# Reshaping a nanobody against a tRNA methyltransferase

A helical lysine stood out on the tRNA (guanine-N(7)-)-methyltransferase of *Mesoplasma florum*, offering the starting nanobody a charge to pair with, a surface to lean on and a backbone to hydrogen-bond. All structures and outcomes described here were computed predictions, untested by experiment.

Target sequence: MRLRNKPWVKEYLEKNDKYLISWDKETKINLSDLFNNKKQPVHLEIGCGKGNFITNHALKESDINFIGMEKEETVVGVALKKTLAEFEQRNKEVTNLKYFNDFAEDLSDIFAPSSIDKIYLNFSDPWPKARHSKKRLTYRTFLDIYANIIKSHGILEFKTDNDGLFAFSLEEIAENKNWELIYQTTDLYSDIEALKNNIPTEYETKFHTAGKNINKLIIKKTF

Starting nanobody: QVQLQESGGGLVQPGGSLRLSCAASGSILDFNNMGWYRQDPGKGRELVALILFNGIAVYAGSVKGRFTISRDNAKNTVYLEMSSLKPEDTAVYYCNAVLTGTYPGDKDFWGQGTQVTVSS

Predicted starting complex, target first:
């Protein structure tokens, strides 16, 4: 999703740069330098959008460090503003969440091997034409990249409204030795037990309210 | 510390109504999904209603259309409004909060329970 240009965003991000991750585009990020509590697990959301999901996770799970990755500067600005407002409303400081306003086709250029504890993929672009299948974030080359940066027995969670992308993702996972499928559903909101642990995204809420089934899967690195 | 306290149970005739309350400590409602479970003697607990922290409510089939779960963040309270009560609804009702988003093995917190008896 792309927001209209918001002229306040550039200045806002400059004033709040301590909540942003800097990357020189040449060397991997040193995760131990990002957060005061260096012993906490690191969770990554790829394509965090307006930050509802990752903000709620950071509020709920103060013992985990979160990185929200989003390439669109305007979207990151909106997300950070939401994060700061939600934490301030609760008299809390943001100590366990940073935004990464950048992108690399190969996340191994950004993150060291076995450095991430958990990955979230929420409502990624389905690329519906077969010729674009290599752009889908669950395509085999991406699954291999995620397996490289994630720790042994690390978890990837994937949610989508798109039934075709979900079926494609299951096929790619079935062919990948690095990943074991440990949960799947084509209708998350009919699985009341799974929902008790669910933190919804803004897109998830919109689609569910409109009557669309929400697909979810969880995969675990086999090593 | 998380503390959950249920109230509002009692004896009611079939077709009657009750409103259960679950008072929660701290700001737990802002972050966590909250549920109502019920339990007959000698059986496991059955999840009957769940409210996500964003306000979406989901119900077990046996109570859909008769029970309504809601939350009032200002009072740190979750409610279960029960109508058209049946003898089968007789149980101890428990309020539940899940404090982690990790699946499976999440840490659950429970209240002490409140008895609902539906009897002619």
């Amino acid at each position: 999703m792309r927001l209209r240009n918001k002229p306040w965003v550039k200045e806002y991000l400059e004033k709040n740069d301590k909540y942003l991750i800097s990357w020189d585009k040449e060397t991997k990020i040193n995760l131990s330098d990002l957060f005061n509590n260096k012993k906490q697990p690191v969770h990554l959301e790829i394509g965090c959008g307006k930050g509802n999901f990752i903000t709620n996770h950071a509020l709920k799970e103060s013992d985990i460090n979160f990185i929200g990755m989003e390439k669109e500067e305007t979207v990151v600005g909106v997300a950070l503003k939401k994060t700061l407002a939600e934490f301030e409303q609760r008299n809390k400081e943001v100590t366990n969440l940073k935004y990464f306003n950048d992108f690399a086709e190969d996340l191994s250029d950004i993150f060291a091997p076995s450095s991430i504890d958990k990955i979230y993929l929420n409502f990624s672009d389905p690329w519906p034409k077969a010729r674009h299948s290599k752009k889908r974030l669950t395509y085999r080359t991406f699954l291999d990249i995620y397996a490289n940066i994630i720790k042994s027995h690390g978890i990837l969670e994937f949610k989508t409204d798109n039934d075709g992308l979900f079926a494609f993702s299951l096929e790619e996972i079935a062919e990948n030795k690095n990943w074991e499928l440990i949960y799947q559903t084509t209708d998350l909101y009919s699985d009341i037990e799974a929902l008790k642990n669910n933190i919804p995204t803004e897109y998830e809420t919109k689609f569910h309210t409109a009557g669309k089934n929400i697909n979810k899967l969880i995969i675990k690195k086999t090593f | 510390q998380v503390q959950l306290q249920e109230s509002g149970g009692g004896l009611v005739q079939p077709g009657g109504s009750l409103r259960l309350s679950c008072a929660a400590s701290g700001s737990i409602l802002d972050f966590n999904n909250m549920g109502w479970y019920r339990q007959d003697p000698g059986k496991g607990r059955e999840l009957v209603a769940l409210i996500l922290f964003n306000g979406i409510a989901v119900y077990a089939g046996s109570v859909k259309g008769r029970f309504t779960i809601s939350r009032d963040n200002a009072k740190n309270t979750v409610y279960l409004e029960m109508s058209s009560l049946k003898p089968e609804d007789t149980a101890v009702y428990y309020c539940n909060a899940v404090l982690t988003g990790t699946y499976p093995g999440d840490k659950d917190f429970w209240g002490q329970g409140t008895q609902v008896t539906v009897s002619s």

With each chain numbered sequentially, without an antibody scheme, that lysine was K196. It belonged to a stretch of the target that included nonpolar I192, L195 and P200 and mainly faced the binder's CDR2. Each round altered the baseline, the best design up to that point.

## Round 1: D30Y, Y59F and T100I

Binder D30 formed a salt bridge with target R90, while Y59 grazed target I192 and T100 brushed target K60 and N197. Upon D30Y, Y59F and T100I, the complex was predicted to form far less readily. No reliable pose emerged. Losing the salt bridge may have contributed, although no change was isolated.

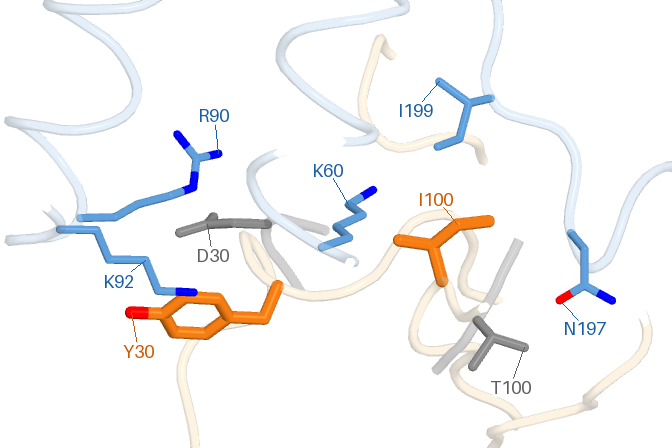
T100I and D30Y, with old side chains in gray, new ones in orange and target residues, including K60, R90 and N197, in blue. Only one of the repeated predictions is pictured each time, with dashes for its possible hydrogen bonds; some don't hold up in repeat predictions, and the text doesn't count them.

## Round 2: F31L, F53W and T100S

Binder F31 rested against target L59, K60 and R90, F53 against target N56, I199 and P200, and T100 remained peripheral. The F31L, F53W and T100S form was predicted to grip the target more tightly and became the baseline. L31 now met target N56 and L59, W53 covered target N56 and P200, and S100 grazed target K60. A smaller side chain at 31 may have complemented the broader ring at 53.

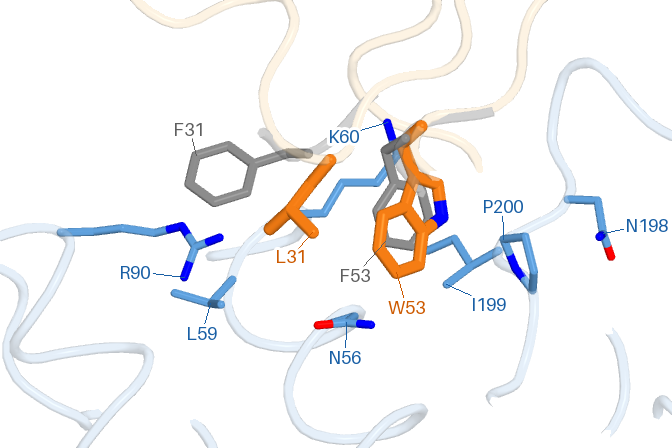
F31L and F53W among target N56, L59, K60, R90 and P200.

## Round 3: W53H, V58Y and T102Q

Binder W53 lay on target N56 and P200, V58 on target I192 and L195, and T102 on target H43. Introducing W53H, V58Y and T102Q brought a steep decline in predicted binding. The binder could not be placed with confidence. Histidine perhaps offered too little surface, or tyrosine too much bulk.

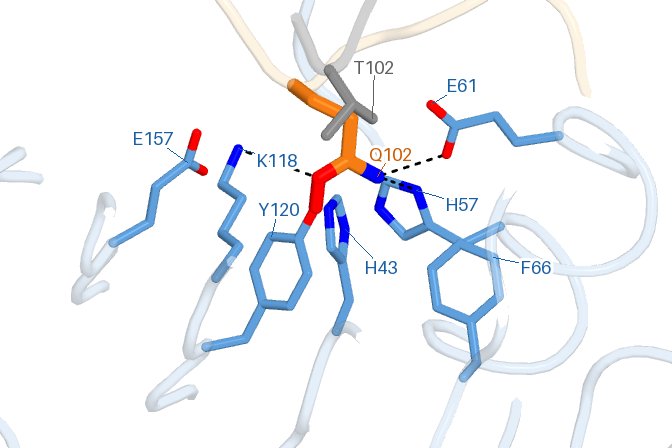
T102Q beside target H43, E61, K118 and Y120.

## Round 4: L52Y, Y59T and Y103F

Binder L52 contacted target Y189 and L195, and Y59 skimmed target I192. Y103 lay against target P41, H43 and D117, hydrogen-bonding to the histidine. Upon L52Y, Y59T and Y103F, the modelled complex formed much less readily.

Y52 bonded to the backbone of target L195 and touched P200, but T59 had no stable partner and F103 merely brushed target N197. Binder L50 also lost target I192 and K196, and binder N32 lost its bond to target K60, suggesting that the changes had unseated other parts of the interface.

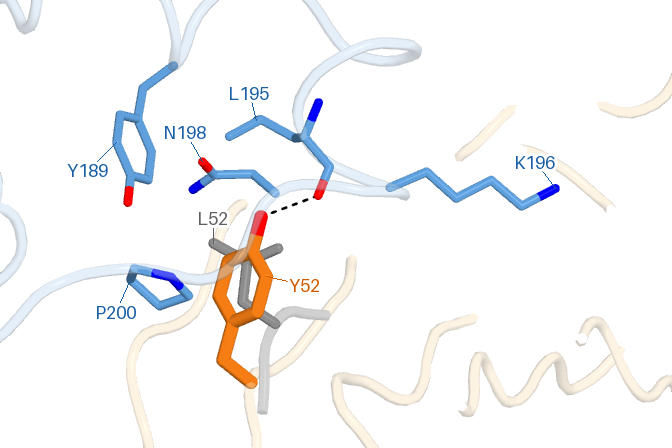
L52Y with target Y189, L195, K196 and P200.

## Round 5: N33G, L50V and Y103N

Binder N33 hydrogen-bonded to the target backbone at L195, K196 and N198, L50 nestled against target I192, L195 and K196, and Y103 occupied the patch around target H43. The N33G, L50V and Y103N form was expected to grip far less tightly. It had no dependable pose, plausibly because glycine could not replace the amide's bonds and valine shortened the nonpolar reach.

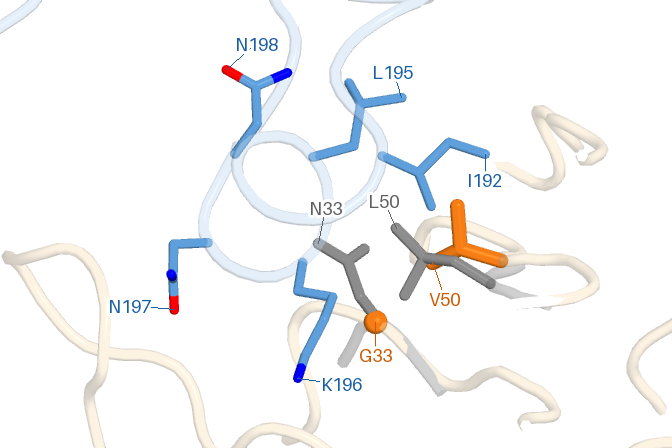
L50V and N33G facing target I192, L195, K196 and N198.

## Round 6: L50N and L99R

Binder L50 sat against target I192, L195 and K196, whereas L99 only grazed target K60. Introducing L50N and L99R produced a large decline in computed binding. No convincing arrangement was found. An amide may have suited the greasy patch poorly, and arginine may have repelled the nearby lysine.

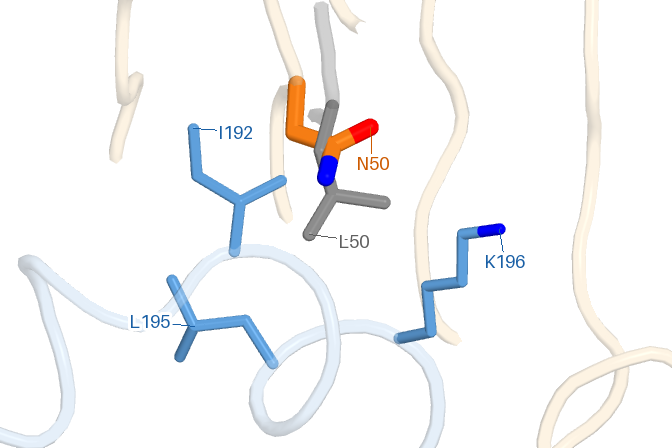
L50N opposite target I192, L195 and K196.

## Round 7: L52F and T102K

Binder L52 touched target Y189 and L195, and T102 touched target H43. Upon L52F and T102K, the complex was predicted to form far less readily. Its geometry was uncertain, but a rigid ring at 52 was a possible liability shared with round 4.

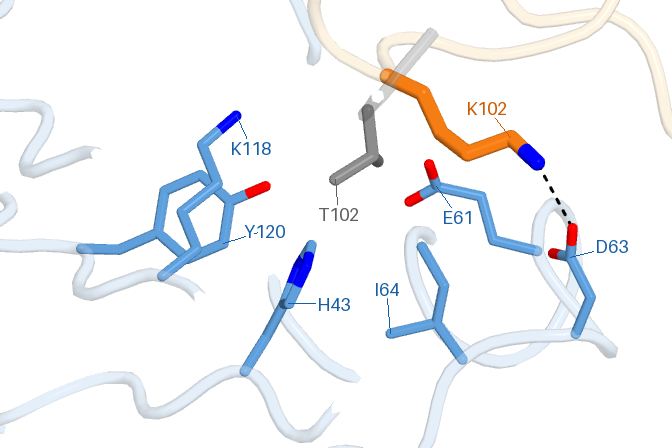
T102K near target H43, E61, D63 and K118.

## Round 8: D30G and L52A

Binder D30 paired with target R90, and L52 leaned on target Y189 and L195. The D30G and L52A form gripped much less tightly in the prediction. It lacked a credible pose, perhaps because the truncations removed both a charge pair and nonpolar surface.

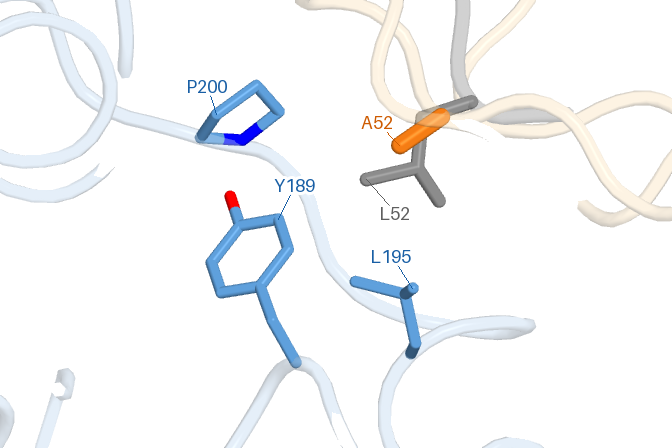
L52A alongside target Y189, L195 and P200.

## Round 9: L31E and N33W

Binder L31 contacted target N56 and L59, while N33 bonded to the backbone around target K196. Introducing L31E and N33W gave a sharp fall in predicted binding. No pose could be trusted. The indole probably could not reproduce the amide's bonds, and glutamate may have been costly beside a leucine.

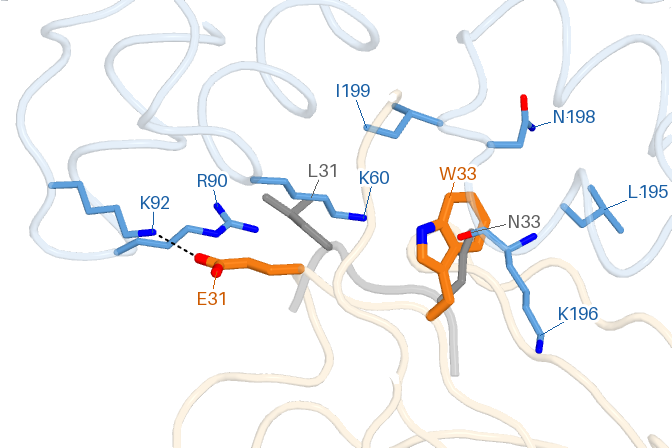
N33W and L31E with target K60, R90, L195, K196 and N198.

## Round 10: V58N and Y103W

Binder V58 rested on target I192 and L195, and Y103 on target P41, H43 and D117. Upon V58N and Y103W, the complex was predicted to form more readily, and both changes joined the baseline.

N58 preserved the valine's contacts and added a hydrogen bond to the backbone of target Y189, while W103 settled elsewhere, on target I218. The backbone of binder G101 now bonded to target E61, and binder K107 formed a salt bridge with target D63. The gain may have come from the amide, a repositioned CDR3 or both.

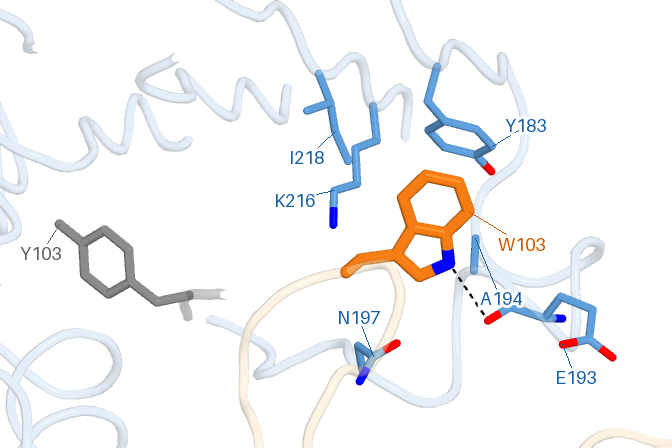
Y103W, with the old binder laid onto the new pose, near target Y183, N197, K216 and I218.

## Round 11: N58L and T102V

Binder N58 engaged target Y189, I192 and L195, while T102 now only skimmed target E61, K118 and N197. The N58L and T102V form was computed to grip far less tightly. L58 retained only target L195, and V102 grazed target E61. Leucine's inability to supply the side-chain hydrogen bond was a likely contributor.

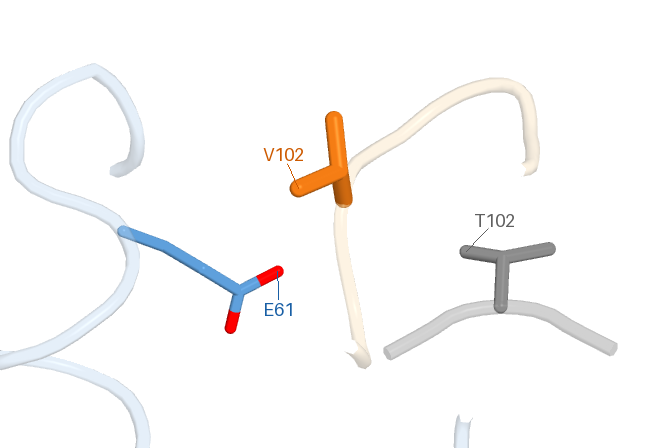
T102V beside target E61, with the old binder laid onto the new pose.

## Round 12: I56V and D106P

Binder I56 lay against target Y189 and H208, and D106 had no persistent partner in this baseline. Introducing I56V and D106P led to a large decline in modelled binding.

The pose shifted, with V56 keeping only target Y189 and P106 meeting target N197. Binder L47 lost target E193, and binder V98 lost target K60 and N197. Either the shorter side chain or a proline-stiffened loop could have been responsible.

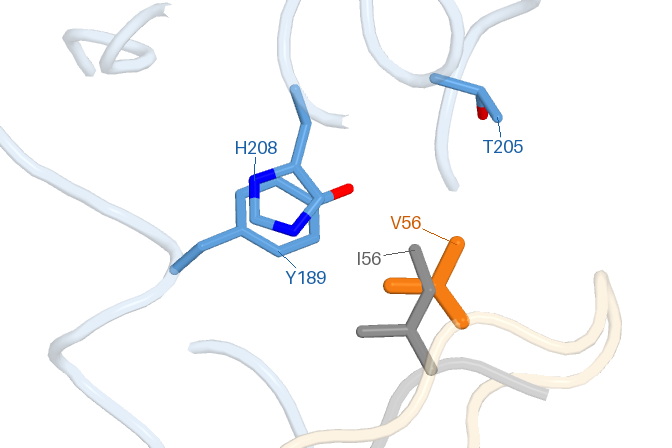
I56V among target Y189, T205 and H208.

## Round 13: L52M and G105R

Binder L52 by now leaned only on target L195, and G105 scarcely reached target N197. Upon L52M and G105R, the complex was expected to form more readily, and both were carried forward.

M52 lay on target P200, R105 formed a salt bridge with target D63 and rested against I64, and binder T102 regained target H43. Flexible methionine may have fitted where rings and alanine had not, although arginine could equally have supplied the gain.

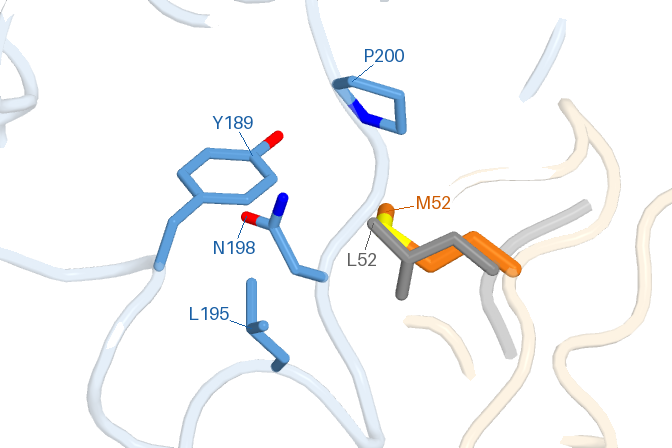
L52M with target Y189, L195, N198 and P200.

## Round 14: I56F and D108E

Binder I56 spanned target Y189 and H208, and D108 paired with target K196. The I56F and D108E form was predicted to grip much less tightly.

E108 kept the salt bridge, but F56 touched only target H208. Binder L31 and N32 lost their bonds to target K60, and binder V98 left target N197. New contacts from binder N33, M52 and D106 to target K196, N198 and N197, respectively, apparently did not compensate.

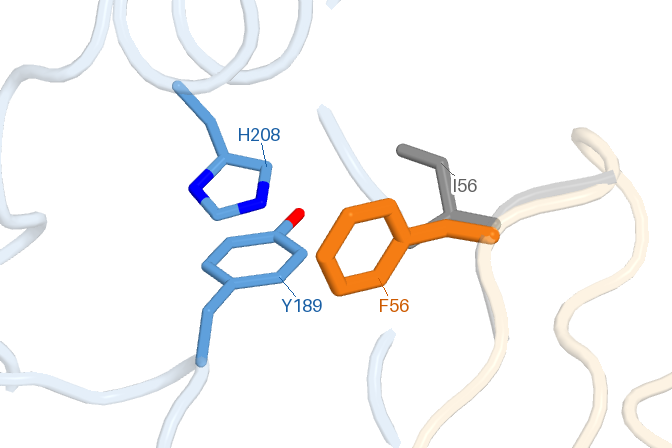
I56F beside target Y189 and H208.

## Round 15: L50N and L99F

Binder L50 still covered target I192, L195 and K196, and L99 brushed target K60. Introducing L50N and L99F caused a steep drop in predicted binding. Again no reliable pose appeared. The resemblance to round 6 pointed toward L50N, although position 99 had changed both times.

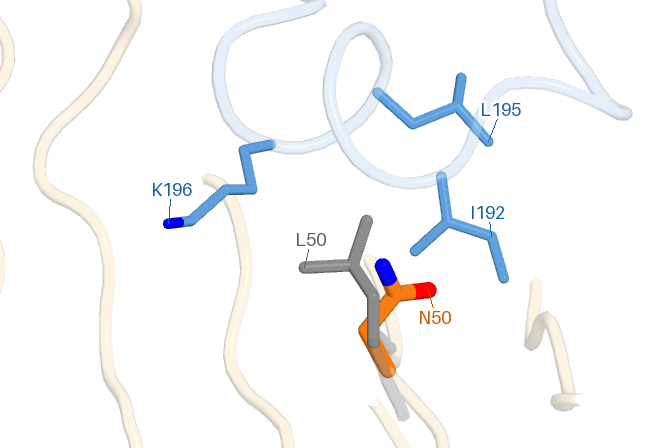
L50N near target I192, L195 and K196.

## The resulting design

The best design was that of round 13, carrying F31L, L52M, F53W, V58N, T100S, Y103W and G105R. Its interface was confidently modelled, and its predicted binding was far better than at the start.

Final nanobody: QVQLQESGGGLVQPGGSLRLSCAASGSILDLNNMGWYRQDPGKGRELVALIMWNGIANYAGSVKGRFTISRDNAKNTVYLEMSSLKPEDTAVYYCNAVLSGTWPRDKDFWGQGTQVTVSS

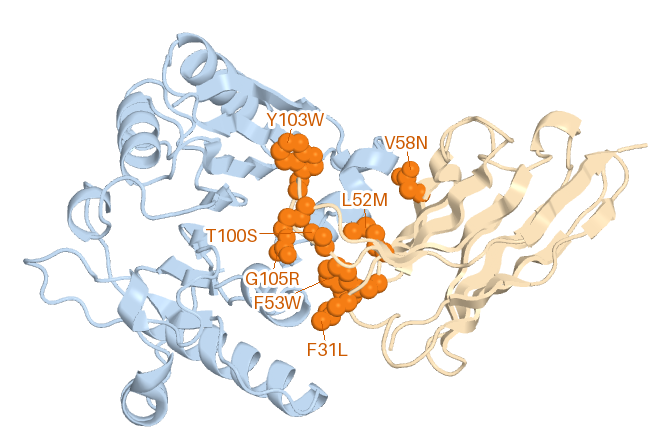
The final complex, with the target in pale blue, the binder in pale orange and side chains differing from the start as orange spheres.

## What the target wanted

Because changes always came in groups, individual preferences remained inferences. Around target K196, the predictions favored a binder with a backbone-bonding asparagine at 33, leucine at 50 and an acid at 108. In CDR2 they also favored a flexible nonpolar chain at 52 and a large aromatic at 53 against target P200, isoleucine at 56 spanning target Y189 and H208, and an amide at 58 reaching the target backbone.

Elsewhere, the favored binder paired D30 with target R90, set L31 against target L59 and bonded N32 to target K60. Its CDR3 offered small hydroxyl side chains at 100 and 102 to target E61, positive charges at 105 and 107 to target D63, and tryptophan at 103 to target I155, I182 and I218.

The predictions disfavored designs that replaced binder D30, N33 or T102, made 50 smaller or polar, put a ring or alanine at 52, resized 56, or placed leucine or tyrosine at 58.